Q: A tyrosine on a loop marks this site on the target, a DUF72 domain-containing protein, with lysines and arginines nearby.

The target sequence is: MRVYVGCCGFAKGMKTYFSQYDTIEIQKTFYKLQRASTIEKWRSLAPENFIFNIKVFQGITHDVKSPTWKRSGIENYKELSGKVGYLRPTNEVFEYWEKMLEYARILKARVLVIQLPASFKDSVENWNNASRFFGNISRENFLIGIELRGWNSESVGKFCRRFELIDVCDLFIREPLNIVDGVAYFRLHGRYEGSRINYKYRYTSQELEQLLTKIFKLEKRGVEEIYIMFNNVYMADNALELKALLKSRYGL

The starting design, a 65-residue minibinder, is: MSLEDLKEDLKELKMELAKSKFRLAGMEMAGNPEDADEIIDLRDYIVELQFAIAETKYEIEEALE

In silico complex, binder last:
């Protein structure tokens, strides 16, 4: 089983990051569409075997009411109301998806991560939009992961199986409810305090050892390839601490 | 991206963080149940801005090397 450890975003300077971590989930692609030259620079600075993942552009996932749209670089973005986000099967959203495929080809990306906001409810409308969206896009050789927030487990499992999606989740909270092509993908957000996430949490050595136990149990479910993506304030150190434990305990 | 562009981005991120924190405090004081999802989204956004600020600072440090 191959275990790749990284962060949601460049947790250190790029040169250092590429030398110390196996993989990344690019965050800048979520906020704003990037110039191809920027994407090309990232690939050129990375080792040949370094694995990129992409958080897809918010125009695919987030309604214009989301505060993140202020960082989109689109001056009159509120005029896109009803046309973007929530997997809406519109020309605008399909054009954004084509840009994600362009980035993925340049980066030789593995997983395109669709992170949906809490406002994307388990509703008939959202299921219908998702059905039309996933029925009309190309995936090429890329895998798609999805993170659904606030949905019950049964609905997450059904959604991911229906659309052939990796269930992107926090492994400290639950196991994935769907795996695609033997690939699992985890985003670790710190500590849950009820419905609130405390991102300022530093994982302890004991917690990271427990995480390794959970990771290797997934082999029995046919998992061959795992992405462990830290998304907490201490992610730079916590990711390296997990890599050290993988090496010392499993020779990986 | 130029060092000057990165420094301007950092200023904009810090300003947006301050505005977002102020807005969140106001919404939490008001206590309107209709704001529940927006409060969750805004809390997440504040954390994301802090990550973006850190990432931009690393880019500035590299541009100075």
């Amino acid at each position: 089983m191959r275990v790749y450890v990284g962060c949601c975003g460049f947790a250190k300077g790029m040169k250092t990051y590429f030398s110390q971590y196996d993989t990344i989930e690019i965050q800048k692609t979520f906020y704003k569409l990037q110039r191809a030259s920027t994407i090309e620079k990232w690939r050129s600075l990375a080792p040949e075997n370094f694995i990129f993942n992409i958080k897809v552009f918010q125009g695919i996932t987030h309604d214009v009411k989301s505060p993140t749209w202020k960082r989109s670089g689109i001056e009159n973005y509120k005029e896109l109301s009803g046309k973007v986000g929530y997997l809406r099967p519109t020309n605008e959203v399909f054009e954004y998806w084509e840009k994600m495929l362009e980035y993925a080809r340049i980066l030789k990306a593995r997983v395109l991560v669709i992170q949906l906001p809490a406002s994307f409810k388990d509703s008939v409308e959202n299921w219908n939009n998702a059905s039309r969206f996933f029925g009309n896009i190309s995936r090429e050789n890329f895998l798609i992961g999805i993170e659904l927030r606030g949905w019950n487990s049964e609905s997450v499992g059904k959604f991911c199986r229906r659309f052939e999606l990796i269930d992107v989740c926090d492994l400290f909270i639950r196991e994935p409810l769907n795996i695609v092509d033997g690939v699992a993908y985890f985003r670790l957000h710190g500590r849950y305090e009820g419905s609130r996430i405390n991102y300022k949490y530093r994982y302890t050595s004991q917690e990271l050892e427990q995480l390794l136990t959970k990771i290797f149990k997934l082999e029995k479910r046919g998992v061959e390839e795992i992405y462990i993506m830290f998304n907490n304030v201490y992610m730079a150190d916590n990711a390296l601490e997990l890599k050290a434990l993988l090496k010392s305990r499993y020779g990986l | 991206m130029s060092l000057e562009d990165l420094k301007e981005d950092l200023k904009e991120l810090k300003m947006e963080l301050a505005k977002s924190k102020f807005r969140l405090a106001g919404m939490e004081m008001a206590g309107n149940p209709e704001d529940a999802d927006e409060i969750i989204d805004l809390r997440d956004y504040i954390v994301e801005l802090q990550f973006a600020i850190a990432e931009t600072k690393y880019e500035i440090e590299e541009a100075l090397e």

How do they meet?

A: Mostly through the binder's second helix, whose acidic side chains pair with target K28, K55, K121 and R149, while binder D44 and V47 meet that tyrosine, Y199. All structures and binding effects here are computed, not measured.

Q: True or false: compared with the start, L42->R changes predicted binding very little.

A: True. On helix 2, either side chain rests against target P67, and the added charge finds no partner. The start remains the current lead.

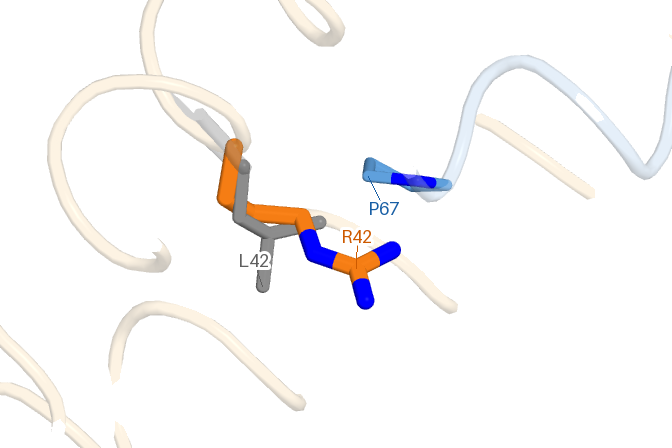
L42->R beside target P67, with the old side chain gray, the new one orange and target residues blue. Here and below, any dashes link polar atoms that lie close in one sampled model; the text counts only contacts that most of the models share.

Q: True or false: D37->E/E48->Y/Y58->L/E62->H would favor binding.

A: False; predicted binding is far weaker. In the lead, these helix 2 residues all engage the target: D37 pairs with K121, E48 with K55 and Y31, and Y58 and E62 line the stretch from A11 to K15. The variant cannot be placed reliably, so no single mutation can be blamed.

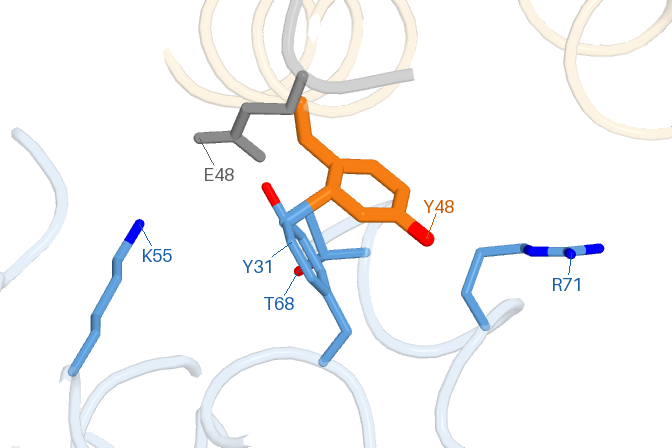
E48->Y with target Y31, K55, T68 and R71.

Q: Is E55->I likely to make the binder stickier?

A: No, it is predicted to be far less sticky. Binder E55, on helix 2, lies against target F10 and hydrogen-bonds to its backbone. The variant has no dependable docked position, but a branched, nonpolar side chain may be a poor match for that exposed loop backbone.

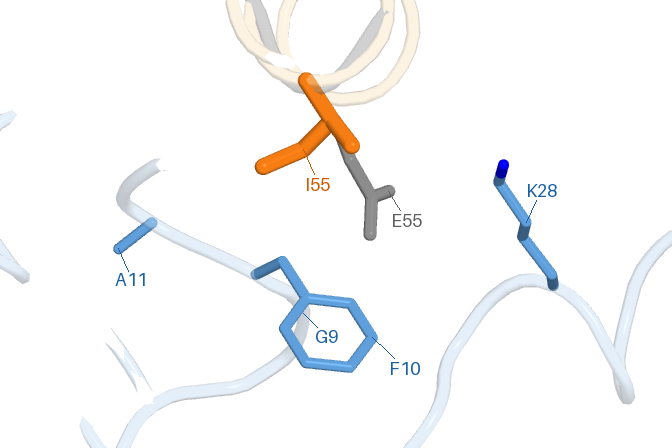
E55->I laid onto the earlier design's pose, with target G9, F10, A11 and K28.

Q: True or false: D9->E/S20->N/D44->Y/E62->D makes little difference.

A: False; predicted binding improves, and this becomes the current lead. On helix 2, D44 has a salt bridge to target R149 and a hydrogen bond to Y199; Y44 instead nestles against target R149, H189, I197 and Y199. On helix 1, E9 and N20 gain only glancing contact with target K28 and P67, while the shorter D62 loses its backbone hydrogen bonds and just skims target G13 and M14. The ring's broad contact plausibly drives the gain, but the mutations arrive together.

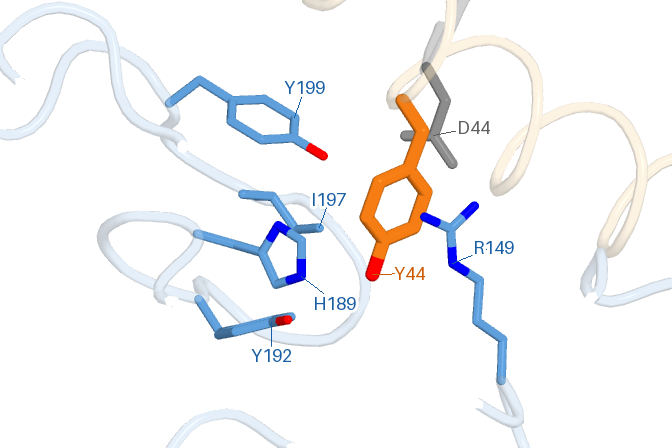
D44->Y with target R149, H189, Y192, I197 and Y199.

Q: Relative to this new lead, would F22->V favor binding?

A: No, binding is expected to be unaffected. Neither side chain at this helix 1 position keeps contact with the target, and F22 stays.

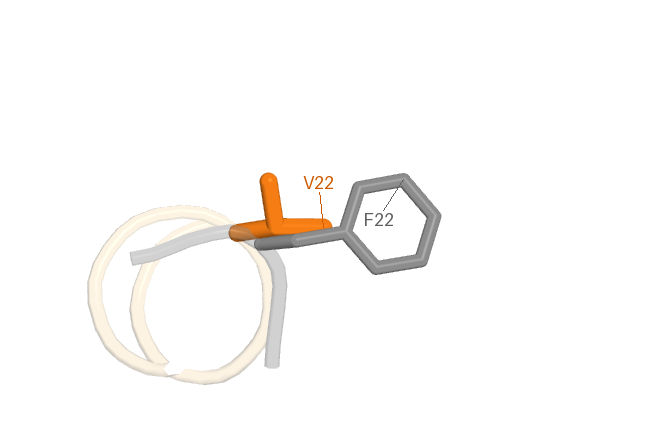
F22->V, with no target residue close enough to draw.

Q: Is D41->F/Y44->E/V47->M/F51->A likely to make it stickier?

A: No, far less sticky by prediction. In the lead, D41 on helix 2 sits against target P117 and A118, hydrogen-bonds to the A118 backbone and pairs with R149; phenylalanine can form neither bond and meets target P67 instead. Binder E44 gains a salt bridge to R149 but gives up H189 and I197. Binder M47 keeps target Y199 and adds N231, while A51 loses target N231 through V233. Lost polar anchoring and lost aromatic surface may both contribute.

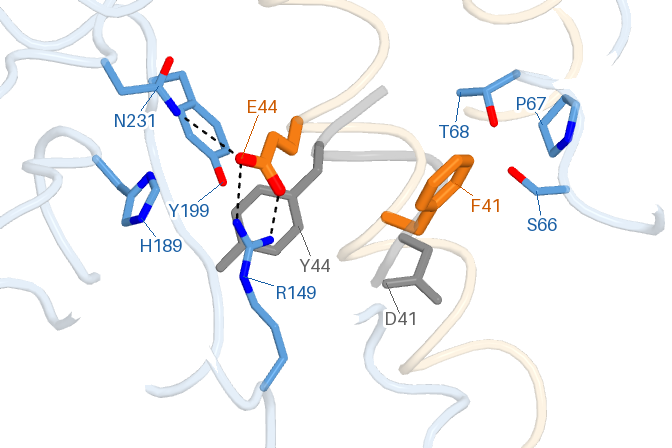
Y44->E/D41->F with target S66, P67, T68, R149, H189, Y199 and N231.

Q: True or false: compared with the current lead, K19->E changes binding very little.

A: True, as modelled. Binder K19, on helix 1, sits near the like charge of target K70. Glutamate removes that repulsion but only grazes the lysine, perhaps too loosely to matter. K19 stays.

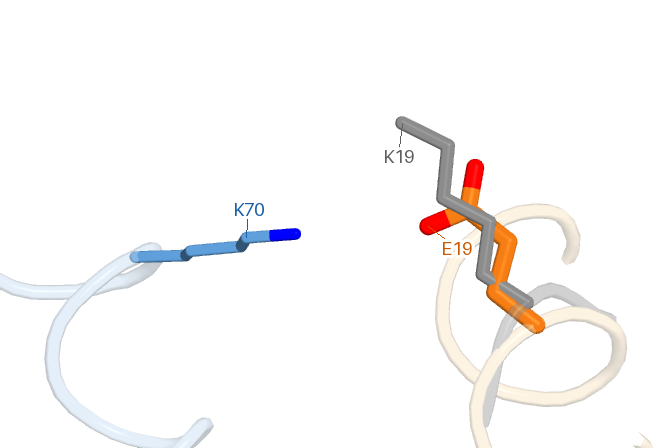
K19->E with target K70.

Q: True or false: E16->D would favor binding.

A: False; predicted binding is about the same. This helix 1 residue trades a faint contact with target K70 for one with R71. A salt bridge appears between binder E9 and target K28, without displacing the lead.

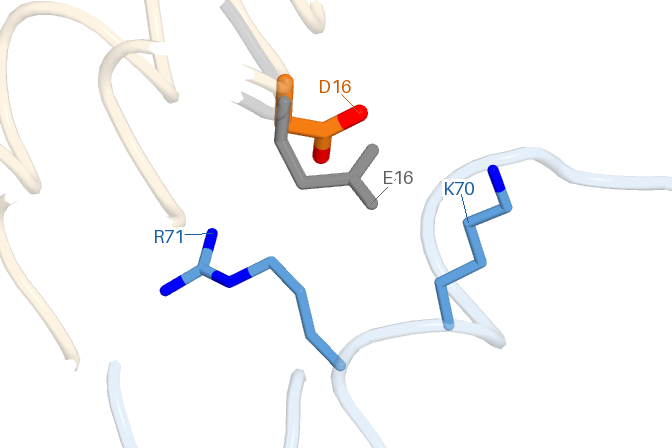
E16->D with target K70 and R71.

Q: Is N20->S/E34->A/D41->Y/Y44->D likely to add stickiness?

A: No, the computed binding is far weaker. Binder Y41 reaches target P67 and hydrogen-bonds to S119, but forfeits the aspartate's bonds to A118 and R149. Binder D44 only brushes target R149 and Y199, and S20 and A34 make no lasting contact. Weakening both neighbors of target R149 is the likely cause, though neither change is isolated.

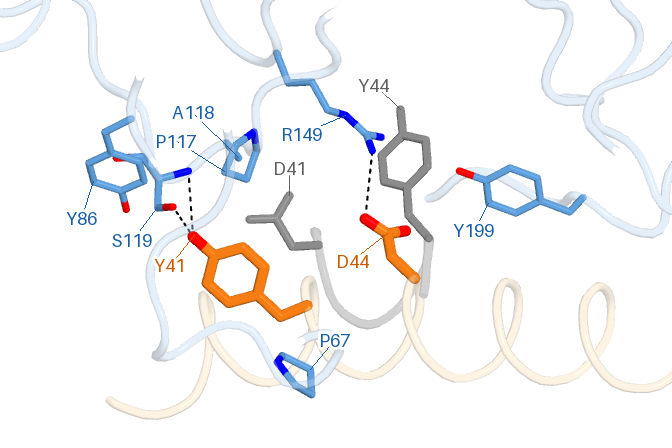
D41->Y/Y44->D with target P67, Y86, P117, A118, S119, R149 and Y199.

Q: True or false: F51->N leaves binding much as it is.

A: False; predicted binding improves, and the mutation joins the current lead. On helix 2, F51 covers target N231, N232, V233 and M235, whereas asparagine keeps only M235. Its neighbors gain contacts: binder I46 with target Y199, V47 with N232, and Q50 with V233. A smaller, polar residue may let the helix settle differently against this asparagine-bearing loop. The gain comes even though binder Y44 leaves target Y199, and binder E55 and Y58 lose their hydrogen bonds to the target backbone.

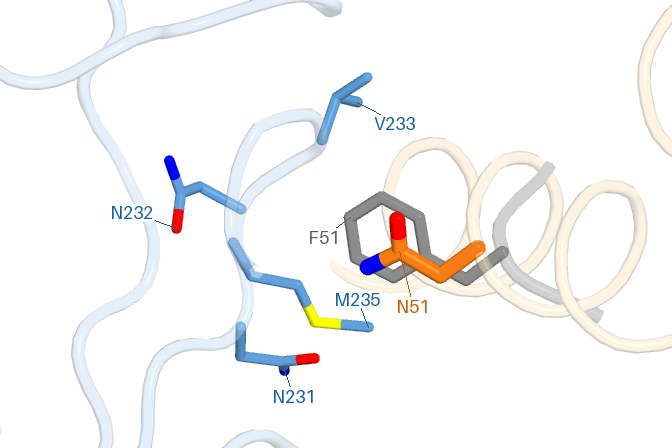
F51->N with target N231, N232, V233 and M235.

Q: Relative to that lead, would Q50->V favor binding?

A: No, the prediction is essentially unchanged. Both side chains lean on target V233 from helix 2. Binder N51 gains a hydrogen bond to the backbone of target N232, with no clear benefit, so Q50 stays.

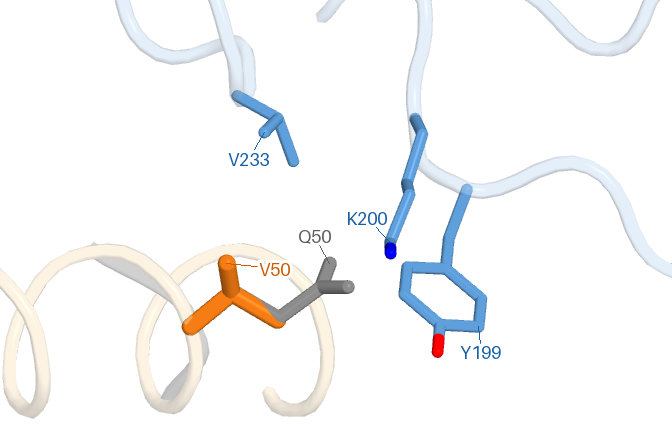
Q50->V with target Y199, K200 and V233.

Q: Is R43->W likely to make the binder stickier?

A: No, it is expected to bind about as well. In the lead, R43 on helix 2 has no persistent partner, while tryptophan spreads across target H189, R191, Y192 and Y199. The contacts don't explain why that brings no gain. The lead keeps R43.

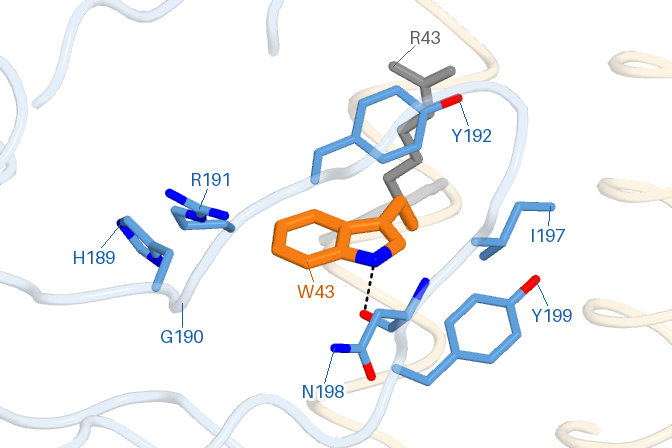
R43->W with target H189, G190, R191, Y192, I197, N198 and Y199.

Q: True or false: D41->E/E48->G/Q50->E/N51->F changes binding very little.

A: False; predicted binding deteriorates. Binder E41 keeps the hydrogen bond to target A118 but loses R149, despite its unchanged charge. Binder G48 has no side chain to bond with target Y31, N231 and K55, and E50 leaves target V233. Restoring F51 undoes a favorable mutation, so it probably contributes, but the shares cannot be separated.

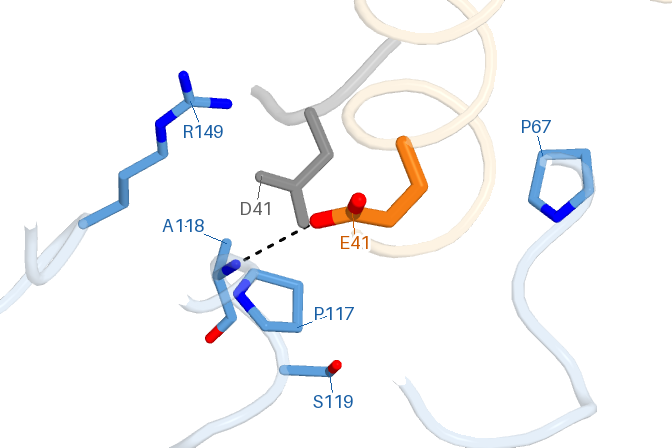
D41->E with target P67, P117, A118, S119 and R149.

Q: True or false: on the current lead, L42->R would favor binding.

A: False; modelled binding is again unaffected. Arginine meets target P67 more fully than leucine does here, but still forms no salt bridge. L42 stays.

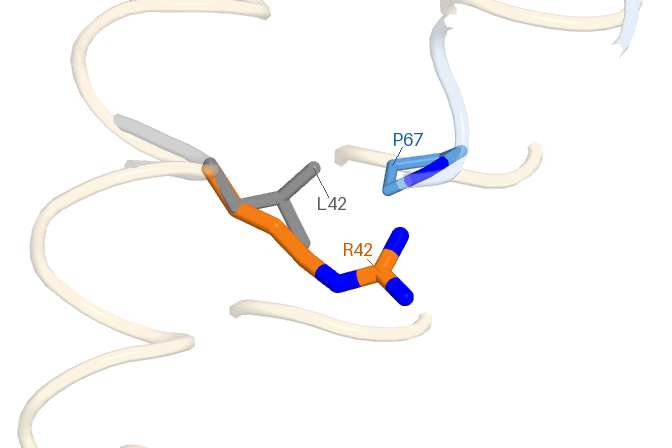
L42->R with target P67.

Q: Is Y45->S likely to make it stickier?

A: No, it is predicted to be less sticky. From helix 2, Y45 lies against target Y31, P67 and T68, and serine holds none of them. Binder E48 also loses its hydrogen bond to target Y31, suggesting that the ring both fills space and steadies its neighbor.

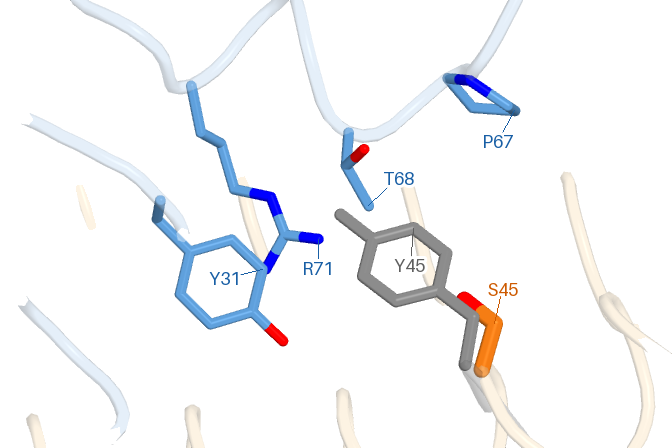
Y45->S with target Y31, P67, T68 and R71.

Q: Which design comes out best overall?

A: The one carrying D9->E/S20->N/D44->Y/F51->N/E62->D. It is predicted to bind far better than the start, with a confidently modelled interface.

Its sequence is: MSLEDLKEELKELKMELAKNKFRLAGMEMAGNPEDADEIIDLRYYIVELQNAIAETKYEIEDALE

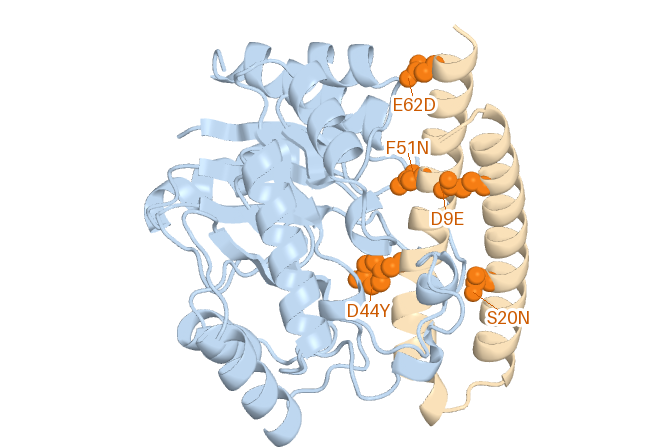
The final complex, with the target pale blue, the binder pale orange and side chains that differ from the start as orange spheres.

Q: What does this target want from a binder?

A: The predictions favor a helix that offers acids to the target's basic residues and aromatic rings to the surfaces between them. Single mutations support tyrosine at binder position 45, asparagine over phenylalanine at 51, and glutamate over isoleucine at 55. Less directly, combined mutations support aspartate at 41 for target A118 and R149, tyrosine at 44 for target R149 and H189, and glutamate at 48 for target Y31 and K55. Binder D37, Y58 and E59 extend the modelled interface at either end.

The predictions argue against stripping those central acids, swapping them for bulky nonpolar groups or shrinking those tyrosines. They are indifferent to the single mutations at binder positions 16, 19, 22, 42, 43 and 50, even where contact grows.